User: The target is glutaredoxin, with this sequence: MEPVPVTIYTRSWCPYCQRALALLQRRGIGYRELSLDDGPAVREEMIARSGRRTVPQVFIGDHHVGGSDDLAAIERSGELDRLLAEHAQPANQPTP

The starting minibinder is: SRLVRRYIRLFLRLAEKFGMSREDRELFLRAFRRMISRQDFRSEEEVERFLRDFRRAFRLFAKEIGIEFNEELMREFFREFVESWRNR

Here is the predicted structure of the unmutated complex.
């Protein structure tokens, strides 16, 4: 099992992207940021994975969380913690 | 820094004059703060490019939250921003 990689697609001048990043940072959650400003390949990857054309888009492993509001909703519900635990490092971690 | 804090105050005044709610002002401020903190303006041309990008983003945000874009307020903001940079 891969380490739990939160991936977030962003762009410059994106308030909702910054809100999503702030949530991840406040919770101490590691993430990989992929900026659409880096080129069309990043944009096409986001669309292929999410079916969405807007930023931000958040993934936990291959699980598509959605945008900023979707991330906030699963944080409030406790689903974020469950998804992170499911994608945690192998070895000494329970798996579903 | 002192200059970044001044630019943030100018932005907050602009957003207030546009009638943005506190929540919406704070949301856009996150983007503004990130972008302004990465700037080391070496010329007026760099300031103008930053402001053009800001204007585009702010206009889109205003449309998204249902606030009419006020050209006069934006022009005054540009003027004050440039003056602050010139008097740095």
């Amino acid at each position: 099992m891969e380490p739990v990689p939160v991936t977030i697609y962003t762009r410059s001048w994106c308030p909702y992207c910054q809100r999503a990043l702030a949530l991840l940072q406040r919770r101490g959650i590691g993430y990989r940021e992929l900026s659409l400003d880096d080129g069309p390949a990043v944009r096409e990857e986001m669309i292929a994975r999410s079916g969405r054309r807007t930023v931000p888009q958040v993934f936990i492993g291959d699980h598509h969380v959605g945008g900023s509001d979707d991330l906030a909703a699963i944080e409030r519900s406790g689903e974020l913690d469950r998804l992170l635990a499911e994608h945690a490092q192998p070895a000494n971690q329970p798996t579903p | 820094s002192r200059l970044v804090r001044r630019y943030i105050r100018l932005f907050l005044r602009l957003a207030e004059k546009f009638g943005m709610s506190r929540e919406d002002r704070e949301l856009f401020l996150r983007a503004f703060r990130r972008m302004i903190s990465r700037q080391d303006f070496r010329s007026e041309e760099e300031v103008e490019r930053f402001l053009r990008d800001f204007r585009r983003a702010f206009r889109l945000f205003a449309k998204e939250i249902g606030i009419e874009f006020n050209e006069e307020l934006m022009r005054e903001f540009f003027r004050e921003f440039v003056e602050s940079w010139r008097n740095r």

Expert: Every structure and binding outcome discussed here is a computational prediction, not a laboratory measurement.

User: Can you tell me whether editing the binder from L to I at position 27 and F to A at position 61 damages the interface?

Expert: Yes, predicted binding suffers greatly. In the starting binder, L27 on helix 2 lies against the target's P15, Y16 and R19, while F61 on helix 3 also meets P15. The variant has no reliable bound arrangement. Losing the aromatic ring may uncover the proline, but the two edits cannot be judged separately. The starting design remains the current lead.

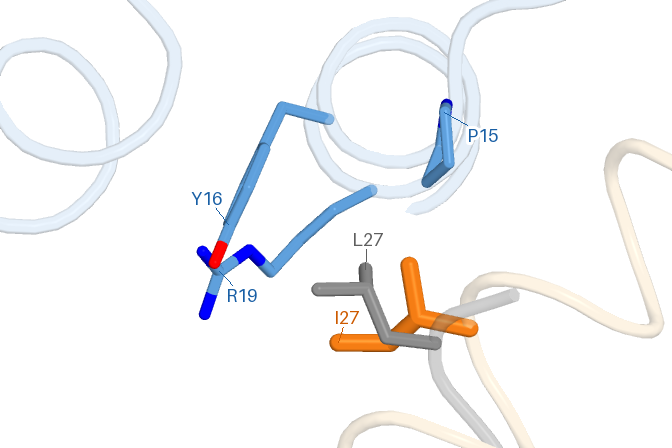
Binder edit L to I at position 27 near target P15, Y16 and R19, with the old side chain gray, the new one orange and target residues blue. Each close-up shows one of several predicted models, with close polar atoms joined by dashes; the text goes by what most predictions agree on, which may be fewer bonds.

User: Before I order F to W at position 61, does it hurt binding?

Expert: No, it is predicted to help. W61 keeps the contact with target P15 and also reaches Y16, probably because its larger ring system spans both. Binder E64 gains a hydrogen bond to that tyrosine, although binder A31 loses touch with target P15, and binder R34 loses its packing and hydrogen bond with target Q18. This variant becomes the current lead.

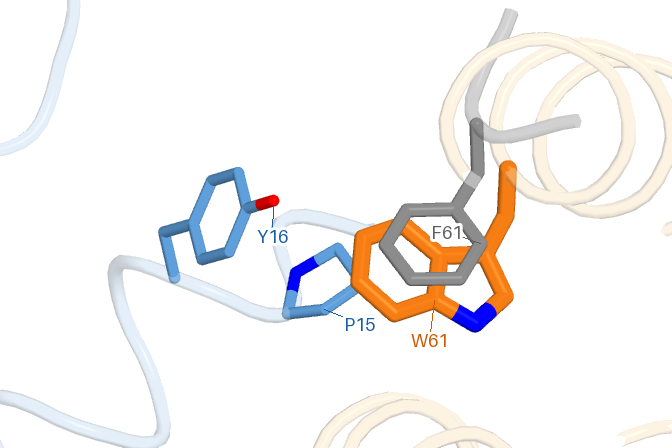
Binder edit F to W at position 61, beside target P15 and Y16.

User: I need a binder at least as good as the current lead. Does L to E at position 27 with R to H at position 30 clear that bar?

Expert: No, it is predicted to fall far short. In the current lead, L27 covers target P15, Y16 and R19, and R30, a turn along helix 2, touches target Q18. No dependable complex emerges for the variant. Burying a charge in place of leucine is a plausible cost, though the histidine may contribute.

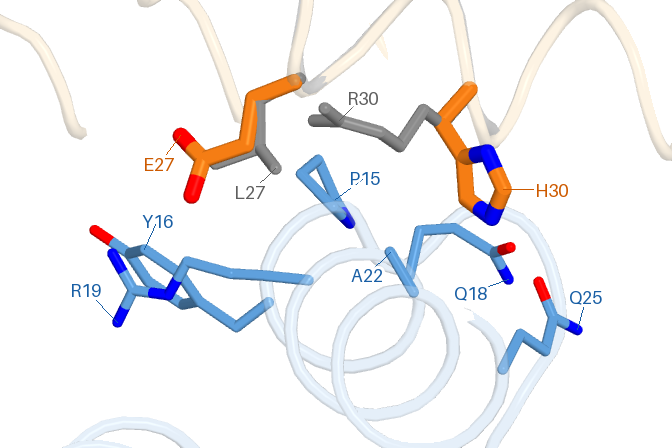
Binder edits L to E at position 27 and R to H at position 30, overlaid on the earlier pose near target P15, Y16, Q18 and R19.

User: Does R to E at position 30 with A to F at position 57 reduce binding?

Expert: Yes, it reduces predicted binding. Binder E30 still touches target Q18, as the arginine does. On helix 3, F57 keeps alanine's contact with target W13 and extends to target R11. These contacts do not explain the decline or show which edit causes it, and neither edit is kept.

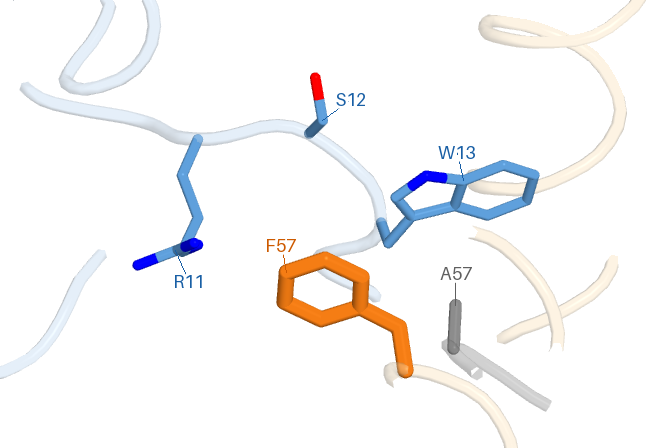
Binder edit A to F at position 57, with target R11, S12 and W13.

User: Does the variant with F to H at position 54 bind more tightly than the current lead?

Expert: No, modelled binding is far weaker. F54 on helix 3 is among the binder's aromatic residues surrounding target W13, and with histidine there the binder cannot be placed with confidence. A smaller, more polar ring probably makes a poorer wall for this hydrophobic pocket.

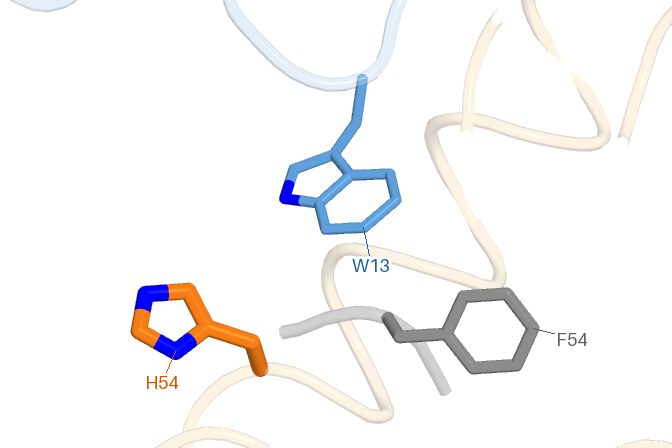
Binder edit F to H at position 54, overlaid on the earlier pose beside target W13.

User: Does A to E at position 31 reduce the binder's affinity?

Expert: Yes, predicted affinity drops sharply. Binder A31 on helix 2 sits directly against target W13, and the glutamate variant finds no convincing way to dock. A spot that suits a methyl group likely has neither room for a longer side chain nor enough water for its charge.

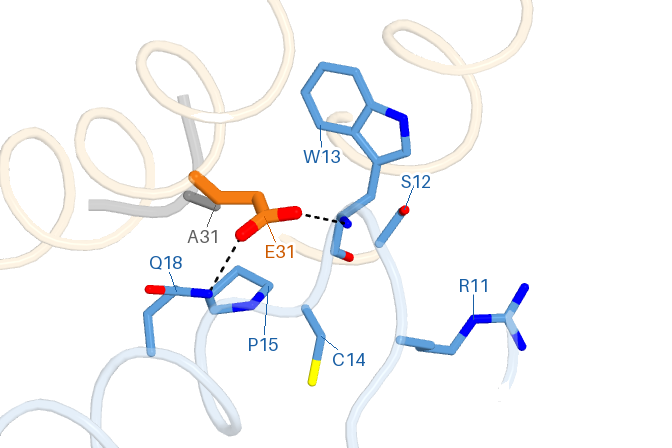
Binder edit A to E at position 31, among target S12, W13, C14, P15 and Q18.

User: Can you tell me whether F to L at position 28 damages the interface?

Expert: Yes, binding is expected to suffer badly. Binder F28 on helix 2 touches both W13 and P15 of the target, whereas the leucine variant has no trustworthy placement. Leucine is still hydrophobic, which suggests that the size and flat face of the ring matter here.

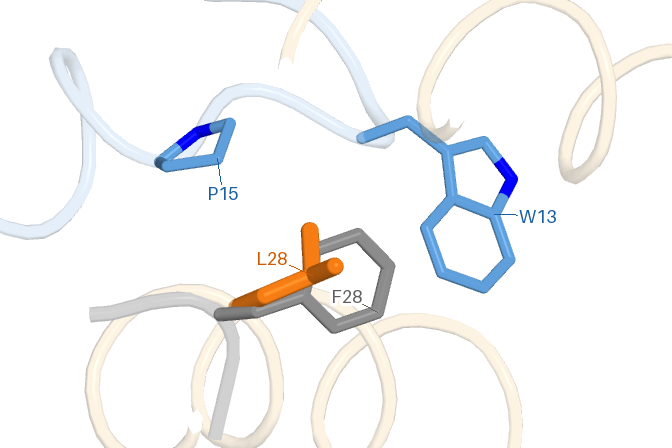
Binder edit F to L at position 28, beside target W13 and P15.

User: Before F to P at position 28 goes on my order sheet, does it hurt binding?

Expert: Yes, predicted binding suffers severely. The ring that bridges target W13 and P15 is gone, and the modelled complex is too uncertain to give new contacts. Proline also lacks the backbone NH needed for helical hydrogen bonding, so it may distort helix 2.

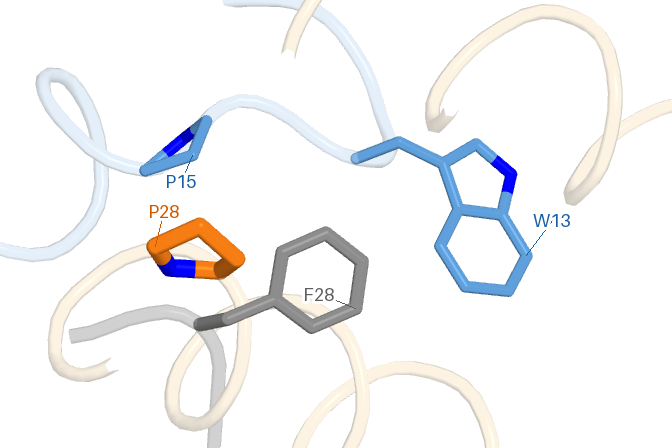
Binder edit F to P at position 28, beside target W13 and P15.

User: Is the variant with L to N at position 27 at least as good as the current lead?

Expert: No, its computed binding falls far short. Leucine rests against target P15, Y16 and R19, while asparagine leaves the binder without a clear binding mode. The two are broadly similar in size, so the likely problem is a polar amide where nonpolar packing is needed. That would also fit the earlier variant carrying E27.

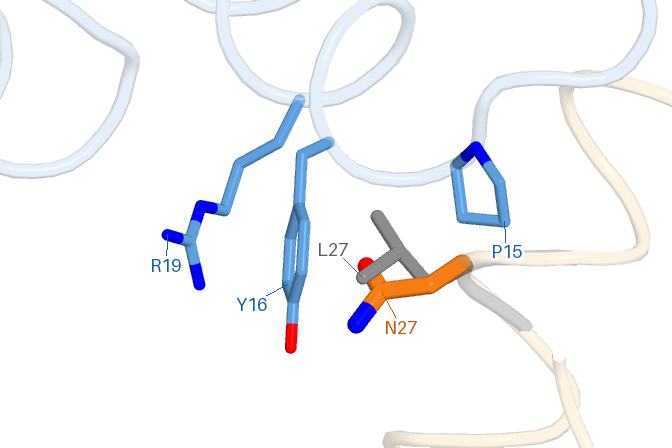
Binder edit L to N at position 27, overlaid on the earlier pose with target P15, Y16 and R19.

User: Does F to K at position 28 reduce binding?

Expert: Yes, it greatly reduces predicted binding. No credible arrangement replaces the one in which F28 meets target W13 and P15. Lysine is flexible and charged and, like leucine and proline, presumably cannot supply the broad aromatic surface that fits against those rings.

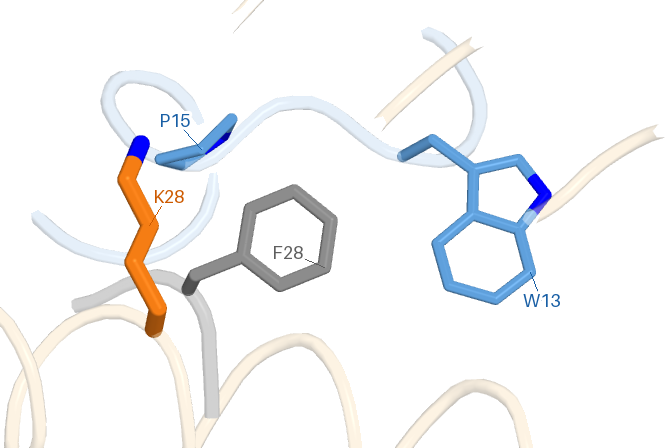
Binder edit F to K at position 28, overlaid on the earlier pose with target W13 and P15.

User: With R to L at position 30 and I to V at position 67, does the variant bind more tightly than the current lead?

Expert: Yes, it is predicted to bind more tightly. Where R30 touches only target Q18, L30 reaches both Q18 and R19. Binder A31 regains its contact with target P15, as does binder R34 with target Q18. Leucine may suit the carbon stems of Q18 and R19 while removing a positive charge near the target arginine. Binder position 67 lies in a loop and has no consistent target contact before or after, but its share cannot be separated. Both edits join W61 in the current lead.

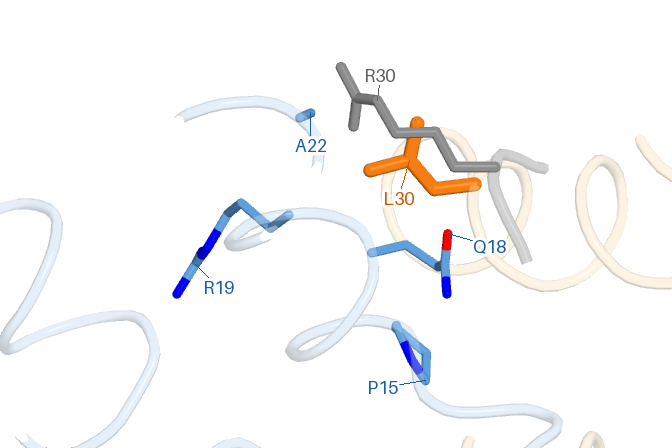
Binder edit R to L at position 30, with target P15, Q18, R19 and A22.

User: Does R to V at position 34 with E to D at position 64 reduce affinity?

Expert: No, predicted affinity seems steady. On helix 2, V34 keeps the contact with target Q18 but gives up arginine's salt bridge to target E33. On helix 3, the shorter D64 only grazes target Y16, to which E64 makes a hydrogen bond. These polar links may add little because water competes for them. With no clear gain, the current lead stays.

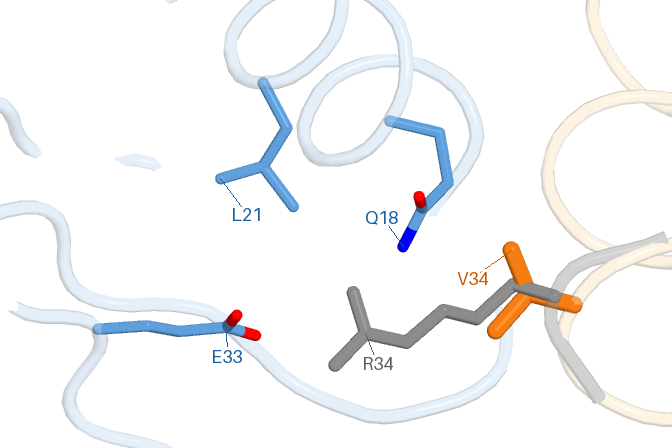
Binder edit R to V at position 34, with target Q18, L21 and E33.

User: Can you tell me whether M to E at position 35 damages the interface?

Expert: No, it is expected to benefit binding. Like methionine, E35 on helix 2 lies against target S12 and W13, and it adds a hydrogen bond to the W13 backbone. Binder D53 also picks up a contact with that tryptophan. Glutamate probably suits this spot because its stem preserves the packing while its tip accepts a bond from the target loop. The edit is carried into the current lead.

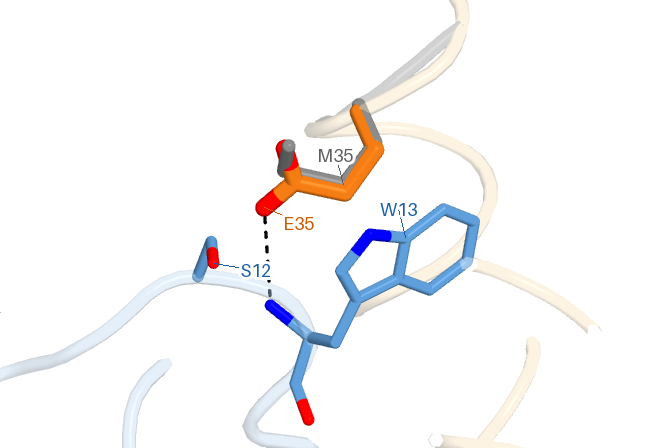
Binder edit M to E at position 35, beside target S12 and W13.

User: Before I order F to M at position 28 with E to F at position 35, does the pair hurt binding?

Expert: Yes, computed binding suffers heavily. The edits remove both the ring against target W13 and P15 and the side chain bonded to the W13 backbone, and the variant's position on the target is uncertain. The other edits at position 28 suggest that losing F28 could be enough, so F35 cannot be judged by itself.

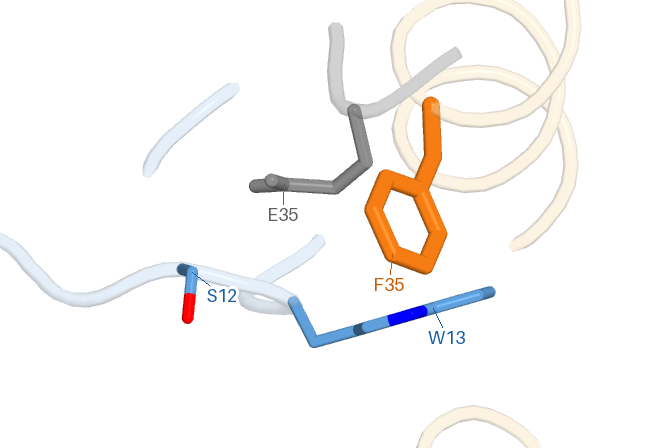
Binder edit E to F at position 35, beside target S12 and W13.

User: I need to at least match the current lead. Does R to N at position 34 clear that bar?

Expert: Yes, it roughly matches it in predicted binding. Binder N34 still touches target Q18 but lacks the salt bridge to target E33. Together with the valine variant, this suggests that the bridge is dispensable. The current lead keeps R34.

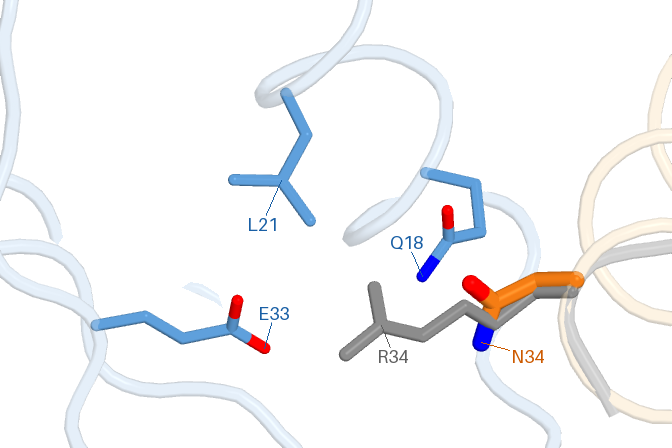
Binder edit R to N at position 34, with target Q18, L21 and E33.

User: Does F to N at position 32 reduce binding?

Expert: Yes, predicted binding falls steeply. Binder F32 on helix 2 lines the pocket for target W13. N32 still touches W13 and forms hydrogen bonds to its backbone and to target Q18, but the binder now sits differently on the target. The new bonds apparently do not make up for losing the aromatic packing and the original fit.

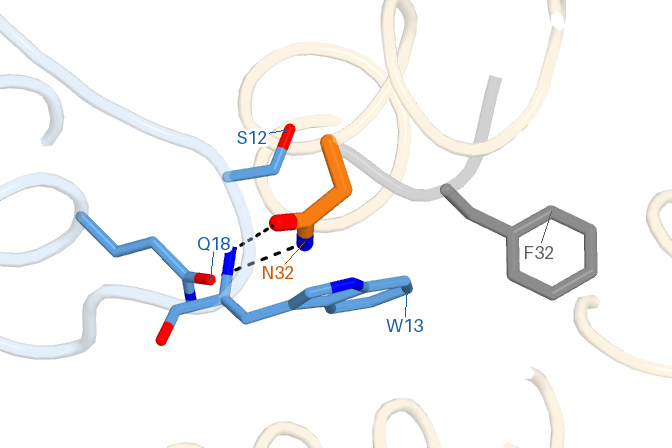
Binder edit F to N at position 32, with the old binder overlaid on the new pose near target S12, W13 and Q18.

User: Does the variant with F to M at position 32 and D to M at position 53 bind more tightly than the current lead?

Expert: No, modelled binding is much weaker. M32 on helix 2 and M53 on helix 3 both touch target W13, like the residues they replace. However, binder F28 loses its contacts with target W13 and P15, and binder A31 loses W13. The pocket seems to rearrange, perhaps because the F32 ring is missing, though M53 may share the blame. Neither edit is kept.

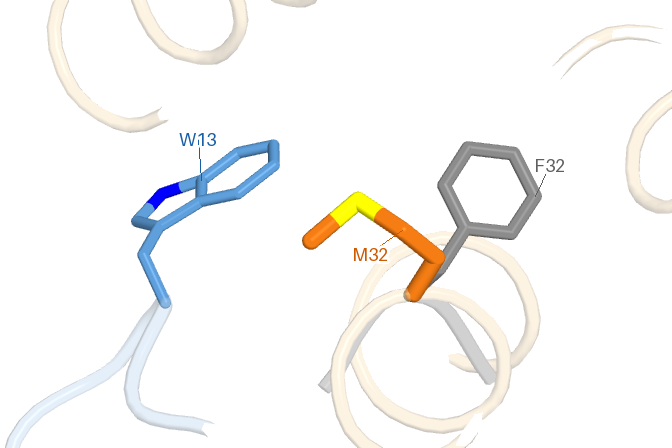
Binder edit F to M at position 32, beside target W13.

User: Which design is best overall?

Expert: It is the current lead, which carries F to W at position 61, R to L at position 30, I to V at position 67 and M to E at position 35. It is predicted to bind far better than the starting design, and its interface is modelled with confidence.

Its sequence is: SRLVRRYIRLFLRLAEKFGMSREDRELFLLAFRREISRQDFRSEEEVERFLRDFRRAFRLWAKEIGVEFNEELMREFFREFVESWRNR

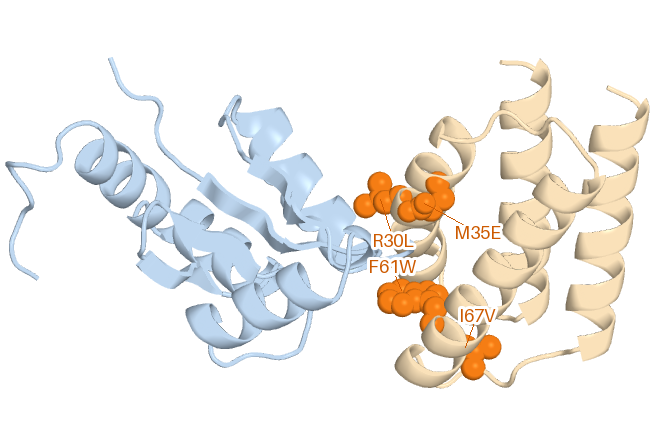
The whole final complex, with the target pale blue, the binder pale orange and side chains that differ from the start as orange spheres.

User: What does this target want from a binder?

Expert: The predictions favor an aromatic pocket around target W13, built from binder F28, F32, F50 and F54, with a small A31 and with D53 and A57 alongside. Over target P15 and Y16, they favor nonpolar L27 and the large ring of W61. At the edges, they favor E35 bonding to the target's W13 backbone and probably L30 along target Q18 and R19, although L30 appears only together with V67. Binder position 34 tolerates change, and position 64 seems to as well.

They disfavor replacing the binder's phenylalanines at 28, 32 or 54, making position 27 polar, or putting a long, charged side chain at 31. An added hydrogen bond appears to help only when the packing around target W13 and P15 stays intact.